# Mutations in a nanobody directed at a Levybacteria four helix bundle protein

The target was a four helix bundle protein from Candidatus Levybacteria, possibly a single domain of it.

Target sequence: MNDKGLIDKPQDIAERVFIFVTRVLKMTTQLPRNSINMVLINQIIRSATSIGANIEEARGAHTKTDFTYGMNLAKKEARETCYWLRLIINTNYQLENRLKNLLQENEEIIKILTTIVKSSKTRIFSS

Starting nanobody, numbered sequentially along the chain: QVQLQESGGGLVQAGGSLRLSCAASGNTESFYTMGWYRQAPGKEREFVAAISRGGSTEYADSVKGRFTISRDNAKNTVYLQMNSLKPEDTAVYYCASGLGKYWGQGTQVTVSS

Folding the sequences together gives this model.
């Protein structure tokens, strides 16, 4: 693990997303198996795992422009994951308190990715 | 390994439409992000559009509103619908995965005025 940034406490976004996605996947195993939840489980697994995959691909990008596009794809997947998670919470009221921290982390990841994308776009034009 | 095969290129009049296809085979882990780049004569290869496995899309500003990227995950195929084509869209179009990690051989698109 790289020690850079530990004092400032911005966690490496790739590792933070990996932990978040792992929590999402574990959460889906704990949902009641009804027809609504099975649809939501399928959707959230697809979108959540895509967040991390897009970040890993973006980190391997050869140009800053490709990095920016890849991180924006990750942001869009994080927004979609947030929507599915909100649906899960609102159709499984008994889980709201258990899932509120997961939803908050999703929102923080969206904020981080938004900042990364905005910073990258501004730098592209200022060359 | 990953194999990418483009099709659908050709000659079209300005204002016309073309649909490009890219069939992908090999290690499916490399298909999280699929996309299109293009290279006009004497210019560097540039990004056109990308789509993630989850369905989110990105477009270069020059093609927004005219091009639509889509994918069929069951067929491992990505599509680029190109509408309202302009002569400046003339280029070799390359399918790519992993934001340029893997490339196809390219398909020529020529837009005449």
């Amino acid at each position: 693990m790289n020690d850079k940034g530990l004092i400032d406490k911005p966690q490496d976004i790739a590792e933070r997303v990996f932990i978040f996605v792992t929590r999402v996947l574990k959460m889906t195993t704990q949902l009641p198996r009804n027809s609504i939840n099975m649809v939501l489980i399928n959707q959230i697994i697809r979108s959540a795992t895509s967040i991390g995959a897009n970040i890993e691909e973006a980190r391997g990008a050869h140009t800053k422009t490709d990095f920016t596009y890849g991180m924006n794809l990750a942001k869009k997947e994080a927004r979609e994951t947030c929507y599915w998670l909100r649906l899960i919470i609102n159709t499984n009221y008994q889980l709201e308190n258990r899932l509120k921290n997961l939803l908050q982390e999703n929102e923080e990841i969206i904020k981080i990715l938004t900042t990364i994308v905005k910073s990258s776009k501004t730098r592209i034009f200022s060359s | 390994q990953v194999q990418l095969q483009e099709s659908g290129g050709g000659l079209v009049q300005a204002g016309g439409s073309l649909r490009l296809s890219c069939a992908a085979s090999g290690n499916t882990e490399s298909f999280y992000t699929m996309g299109w780049y293009r290279q006009a004569p004497g210019k560097e290869r540039e990004f056109v559009a990308a789509i993630s496995r989850g369905g989110s899309t990105e477009y270069a500003d020059s093609v927004k509103g005219r091009f639509t990227i889509s994918r069929d995950n069951a067929k491992n195929t990505v599509y680029l619908q190109m509408n309202s084509l302009k002569p400046e869209d003339t280029a070799v179009y390359y399918c790519a995965s992993g934001l340029g990690k893997y490339w196809g051989q390219g398909t020529q698109v020529t837009v005449s005025s």

All structures and effects on binding described here were computed, and none was measured experimentally.

## Round 1: S to Q at position 52

Mutating S to Q at position 52, in the nanobody's CDR2, was expected to reduce affinity. Neither the starting design nor the mutant could be placed reliably on the target, so no contact could account for the difference. The starting design remained the reference, the best design so far and the basis for the next mutation.

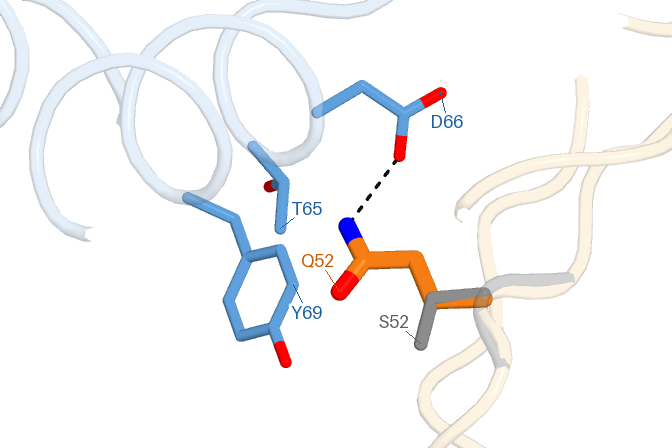
S to Q at position 52 near target T65, D66 and Y69, with the old binder laid onto the new pose and, as in all close-ups, the old side chain gray, the new one orange and target residues blue. Throughout, dashed lines are the polar contacts of just the one model drawn; the text follows the consensus of the predictions, so the two can differ.

## Round 2: S to D at position 56

With S to D at position 56, also in CDR2, computed binding went down. The mutation added a negative charge, but the binding mode was uncertain both before and after, leaving the cause unresolved. The reference was unchanged.

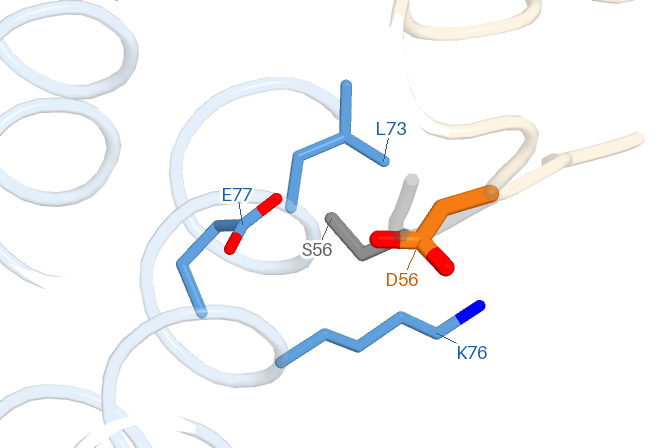
S to D at position 56, shown with target L73, K76 and E77.

## Round 3: Y to S at position 32

The CDR1 mutation Y to S at position 32 was predicted to make the nanobody bind much more tightly. A well-defined complex now emerged, in which binder S32 formed a hydrogen bond to target N54 and its backbone bonded to target E57. A small hydroxyl side chain probably let the loop approach this helix more closely than the bulky aromatic ring had allowed. The mutant became the reference.

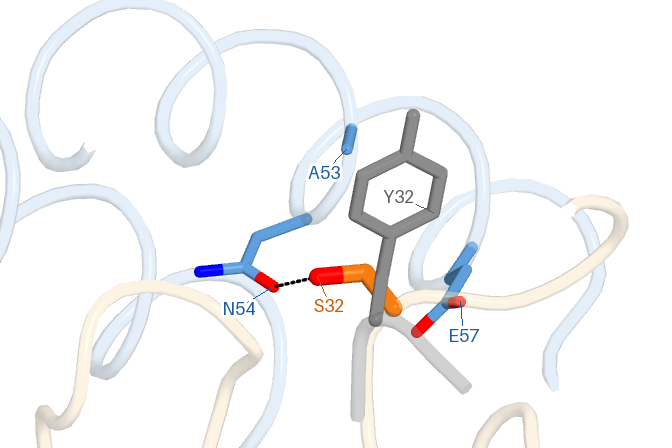
Y to S at position 32, shown with target A53, N54 and E57.

## Round 4: G to Y at position 54

For G to Y at position 54, in CDR2, the predicted effect was strongly negative. The backbone of binder G54 had made hydrogen bonds to target R46 and S50, whereas the mutant had no dependable placement. Glycine lets a backbone lie close to its partner and adopt unusual turns, and tyrosine may have prevented either. The mutation was discarded.

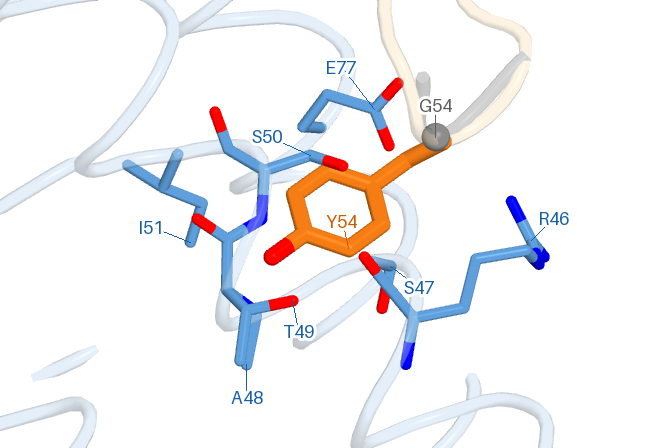
G to Y at position 54, with the variant laid onto the earlier design's pose near target R46, T49, S50 and E77.

## Round 5: T to I at position 33

Computed binding rose sharply with T to I at position 33, in CDR1. The threonine had formed hydrogen bonds with target N54 and E57. Isoleucine instead packed against both residues and reached target L73, while keeping the backbone bond to E57. In CDR3, binder L99 exchanged its contact with target E57 for one with A61.

Both side chains branch near the backbone, but isoleucine is larger and nonpolar. Filling the space beside L73 was apparently worth more than the lost polar bonds. This design became the reference.

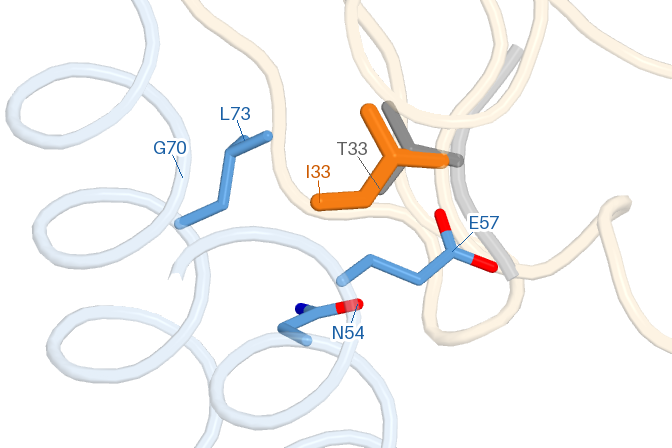
T to I at position 33, shown with target N54, E57, G70 and L73.

## Round 6: S to G at position 30 and S to N at position 56

Together, S to G at position 30 in CDR1 and S to N at position 56 in CDR2 were expected to enhance affinity. Binder residue 30 only grazed target E57 in either form. At position 56, asparagine gave up the serine's hydrogen bond to the backbone of target L73, but preserved the packing against K76 and E77 and the bonds to E77. It also gained a hydrogen bond to target E80.

The longer amide offered a plausible explanation, although the round could not separate its contribution from that of the glycine. Both mutations were carried into the new reference.

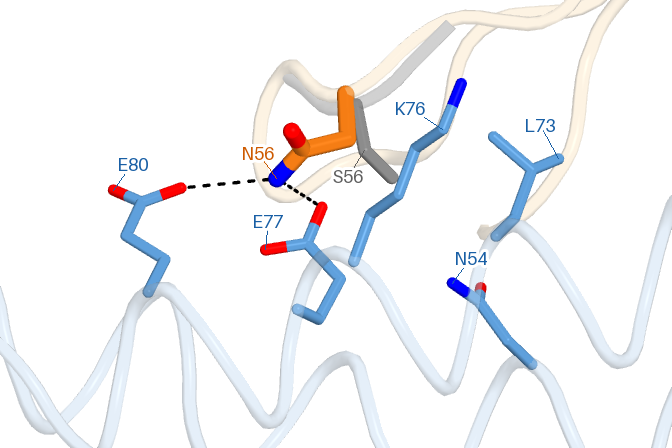
S to N at position 56, shown with target N54, L73, K76, E77 and E80.

## Round 7: N to T at position 56

The variant with N to T at position 56 was predicted to bind more weakly. Threonine recovered the serine-like bond to the backbone of target L73 and retained the contacts with K76 and E77, but did not reach E80. Binder S52 also lost its hydrogen bond to target N54. These losses suggested that an amide served this site better than a short hydroxyl, and N56 was kept.

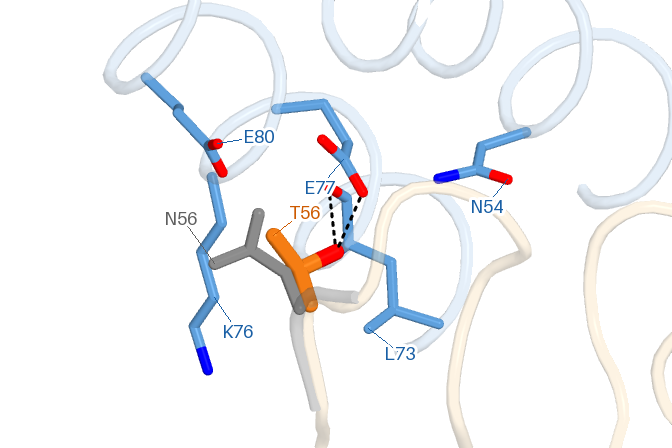
N to T at position 56, shown with target N54, L73, K76, E77 and E80.

## Round 8: I to T at position 33 and N to S at position 56

Restoring two original residues, through I to T at position 33 and N to S at position 56, lowered computed binding considerably. Binder T33 regained its polar bonds to target N54 and E57 but no longer touched L73, and binder S56 lacked the bond to E80. Binder L99 shifted back from target A61 to E57, while the contacts of binder S32 with A53 and binder S52 with N54 disappeared.

The result agreed with the earlier rounds, though the loss could not be apportioned between the mutations. Neither was adopted.

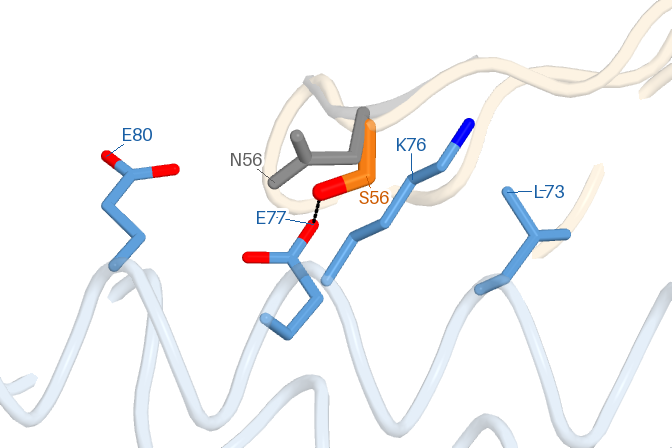
N to S at position 56, shown with target L73, K76, E77 and E80.

## Round 9: I to T at position 33 and G to Q at position 54

Combining I to T at position 33 with G to Q at position 54 was expected to reduce affinity greatly. The modelled complex became unreliable. The mutations had removed both the isoleucine that lay against target N54 and L73 and the glycine whose backbone bonded to R46 and S50. Threonine had previously been compatible with a defined complex, which cast suspicion on the glutamine without isolating its effect. The reference stood.

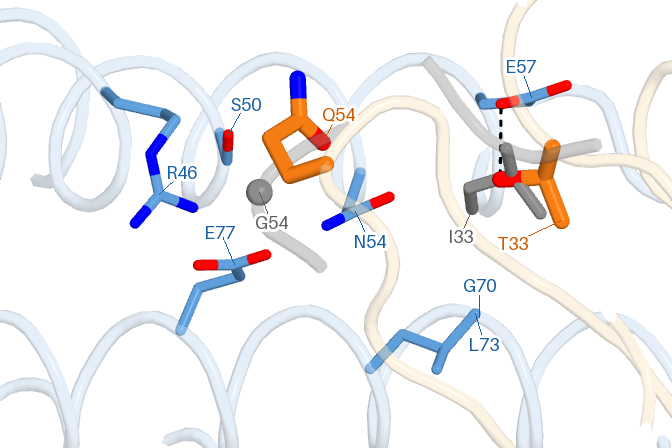
I to T at position 33 and G to Q at position 54, shown with target R46, S50, N54, E57, L73 and E77.

## Round 10: S to I at position 32

S to I at position 32 had a large negative predicted effect. Isoleucine packed against target A53 and E57, and binder I33 also came against E57. However, residue 32 lost its hydrogen bond to N54 and its backbone bond to E57, and binder S52 no longer bonded to N54. Nonpolar bulk had helped at the adjacent position, but here it seemed to disturb a polar network. Serine was retained.

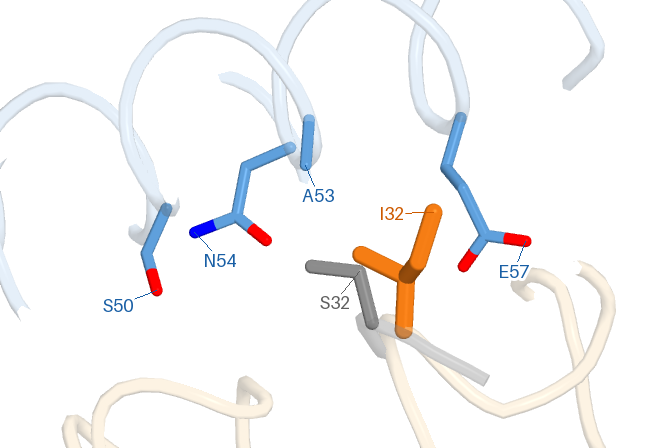
S to I at position 32, shown with target S50, A53, N54 and E57.

## Round 11: F to Y at position 31 and Y to H at position 59

Computed binding was essentially unchanged by F to Y at position 31 in CDR1 together with Y to H at position 59 in CDR2. Either ring at position 31 merely brushed target E57. Binder Y59 had made marginal contact with target Y69, and histidine made no lasting contact, while binder I33 gained packing against E57. Both mutated positions appeared peripheral, and the reference was not replaced.

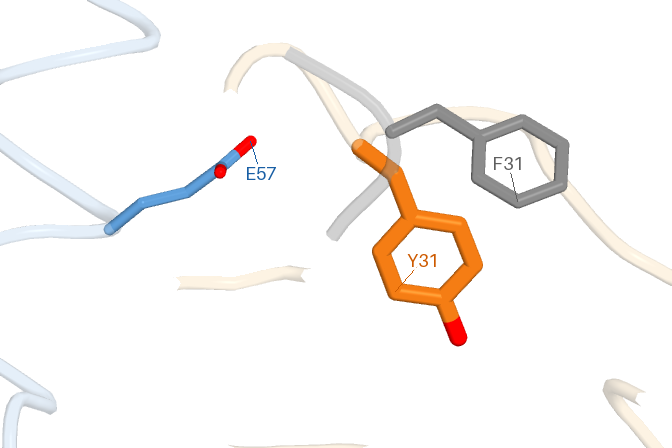
F to Y at position 31, shown with target E57.

## Round 12: E to G at position 58

With E to G at position 58, in CDR2, the nanobody was predicted to bind far more weakly. Binder E58 had rested against target Y69, N72 and L73, formed a hydrogen bond with N72 and made a salt bridge with K76. Glycine could supply none of these side-chain interactions, and the mutant had no clear binding mode. Both the length and the charge of glutamate probably mattered, so far as its removal could show. E58 stayed.

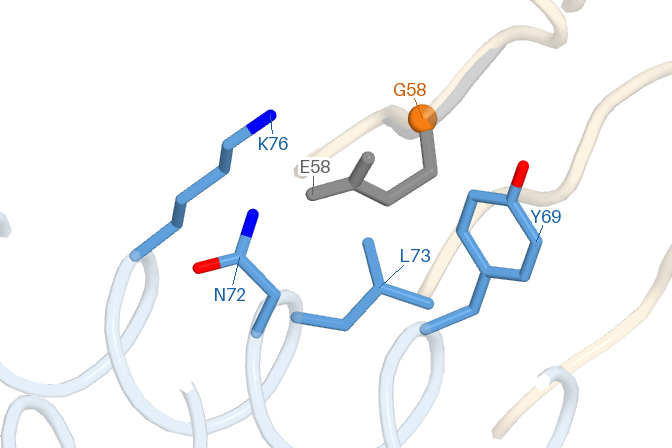
E to G at position 58, with the variant laid onto the earlier design's pose near target Y69, N72, L73 and K76.

## Round 13: S to P at position 32

Mutating S to P at position 32 brought computed binding down. Proline packed against target A53 and E57, but the hydrogen bonds to N54 and E57 were gone, as was the contact of binder L99 with target A61. Proline has neither a hydroxyl nor a backbone NH to donate, which could explain the loss. Its compactness may have made it less damaging than isoleucine. It was not carried forward.

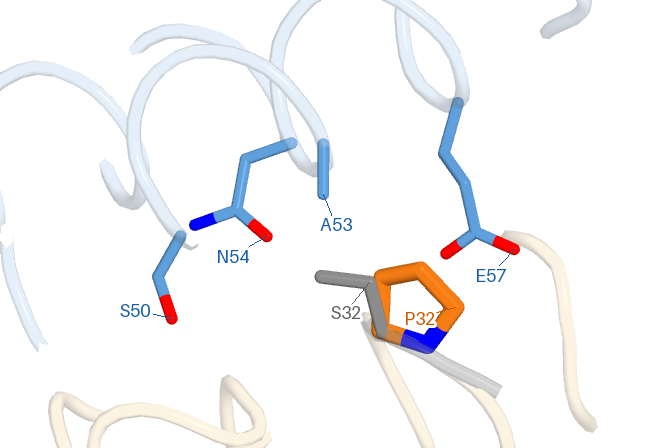
S to P at position 32, shown with target S50, A53, N54 and E57.

## Round 14: G to Q at position 55 and N to D at position 56

The predicted effect of G to Q at position 55 with N to D at position 56, both in CDR2, was strongly negative. Binder Q55 kept the glycine's backbone bond to target E77. Binder D56 still lay against K76 and E77, but lost the hydrogen bonds to E77 and E80 and placed a negative charge near both glutamates.

Aspartate resembles asparagine in shape yet lacks its donor amide, so repulsion was a likely cause. A cost from the glutamine could not be excluded, and both mutations were dropped.

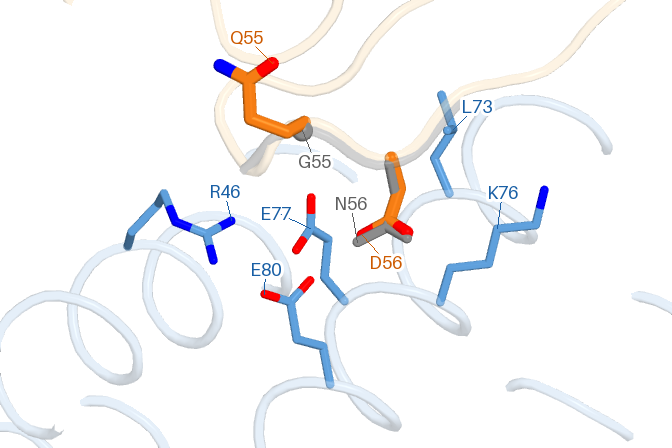
N to D at position 56 and G to Q at position 55, shown with target R46, L73, K76, E77 and E80.

## Round 15: S to Y at position 32 and N to I at position 56

Pairing S to Y at position 32 with N to I at position 56 was expected to reduce affinity markedly. No trustworthy complex was obtained. The mutations removed the hydroxyl that had bonded to target N54 and the amide that had bonded to E77 and E80, and either change might have unsettled the interface. The reference was kept.

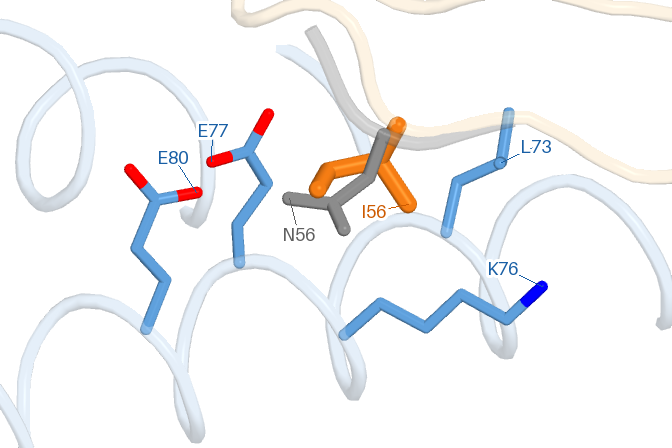
N to I at position 56, shown with target L73, K76, E77 and E80.

## Round 16: R to Q at position 53

R to Q at position 53, in CDR2, left predicted affinity about the same. The arginine's hydrogen bond to target T49 gave way to glutamine packing against target S50. The positive charge therefore seemed dispensable, but the exchange offered no advantage and R53 remained.

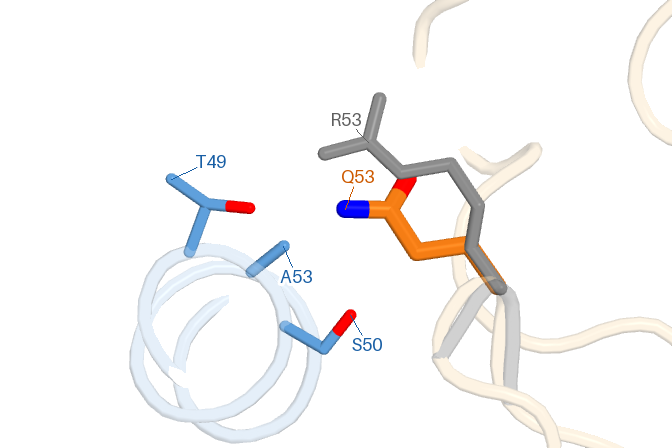
R to Q at position 53, shown with target T49, S50 and A53.

## Round 17: I to W at position 33

Computed binding fell steeply with I to W at position 33. Isoleucine had fitted against target N54 and L73, with its backbone bonded to E57, whereas the tryptophan variant found no convincing position. Given the earlier gain over threonine, the site appeared to favor a nonpolar group of limited size. The mutation was rejected.

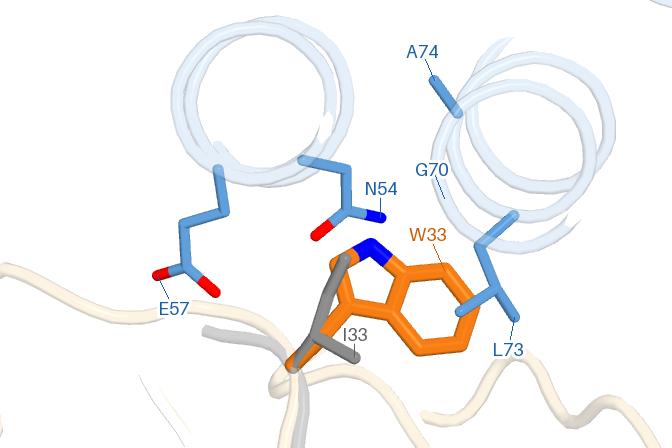
I to W at position 33, with the variant laid onto the earlier design's pose near target N54, E57, G70, L73 and A74.

## Round 18: S to Y at position 32

On its own, S to Y at position 32 was predicted to make the nanobody bind much more weakly. The complex remained defined, with tyrosine against target A53 and E57 and the backbone bond to E57 intact. However, neither residue 32 nor binder S52 bonded to target N54 any longer. As with isoleucine, added bulk seemed to disrupt the bonding around N54, and the distant hydroxyl of tyrosine did not substitute for that of serine. S32 was kept.

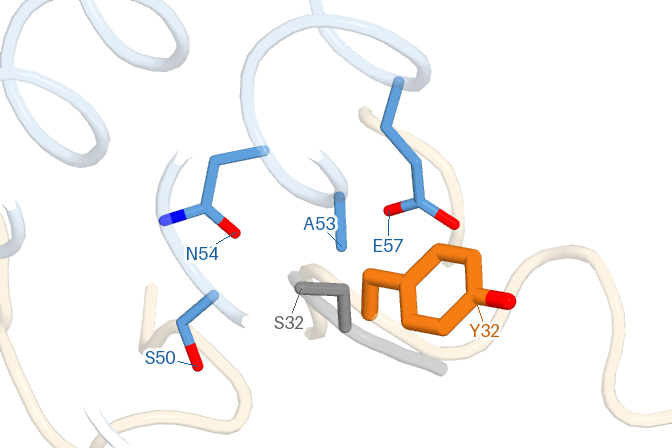
S to Y at position 32, shown with target S50, A53, N54 and E57.

## Round 19: S to H at position 52

S to H at position 52 was expected to cause a large reduction in affinity. Binder S52 had bridged target N54 and E77 through hydrogen bonds while packing against E77, and with histidine the placement became uncertain. Glutamine had also been unfavorable here in the starting design, suggesting that the position had little room for a larger polar group. The reference was unchanged.

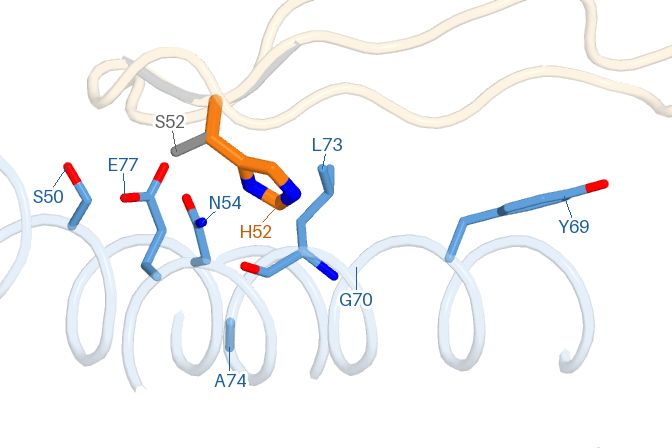
S to H at position 52, with the variant laid onto the earlier design's pose near target S50, N54, L73 and E77.

## The final design and the target's preferences

The best design was the reference from round 6, carrying S to G at position 30, Y to S at position 32, T to I at position 33 and S to N at position 56. It was predicted to bind far more tightly than the starting nanobody, through a confidently modelled interface.

Final sequence: QVQLQESGGGLVQAGGSLRLSCAASGNTEGFSIMGWYRQAPGKEREFVAAISRGGNTEYADSVKGRFTISRDNAKNTVYLQMNSLKPEDTAVYYCASGLGKYWGQGTQVTVSS

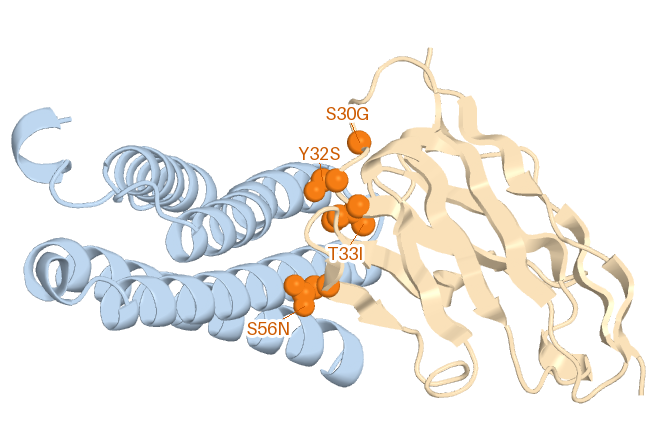
The whole final complex, with the target pale blue, the binder pale orange and the side chains that differ from the start as orange spheres.

In CDR1, the predictions favored a small hydrogen-bonding serine at binder position 32, facing target N54, beside a medium-sized nonpolar isoleucine at position 33, reaching target L73. In CDR2, they favored serine at position 52 between target N54 and E77, glycine at position 54 against R46 and S50, a neutral amide at position 56 for E77 and E80, and glutamate at position 58 for N72 and K76.

Binder G55 and T57 added backbone bonds to target E77 and K76. Framework Y37 and F47 met target D66 and Y69, respectively, and CDR3 L99 lay against A58, A61 and D66, although these three binder positions were never varied. Positions 31, 53 and 59 appeared tolerant of the substitutions tried.

The predictions argued against larger side chains at positions 32, 52 and 54, proline at 32, a large aromatic ring at 33, removal of the side chain at 58 and, less directly, negative charge at 56. Overall, they favored compact residues that preserved the hydrogen bonds around target N54 and E77, with nonpolar packing directed toward L73.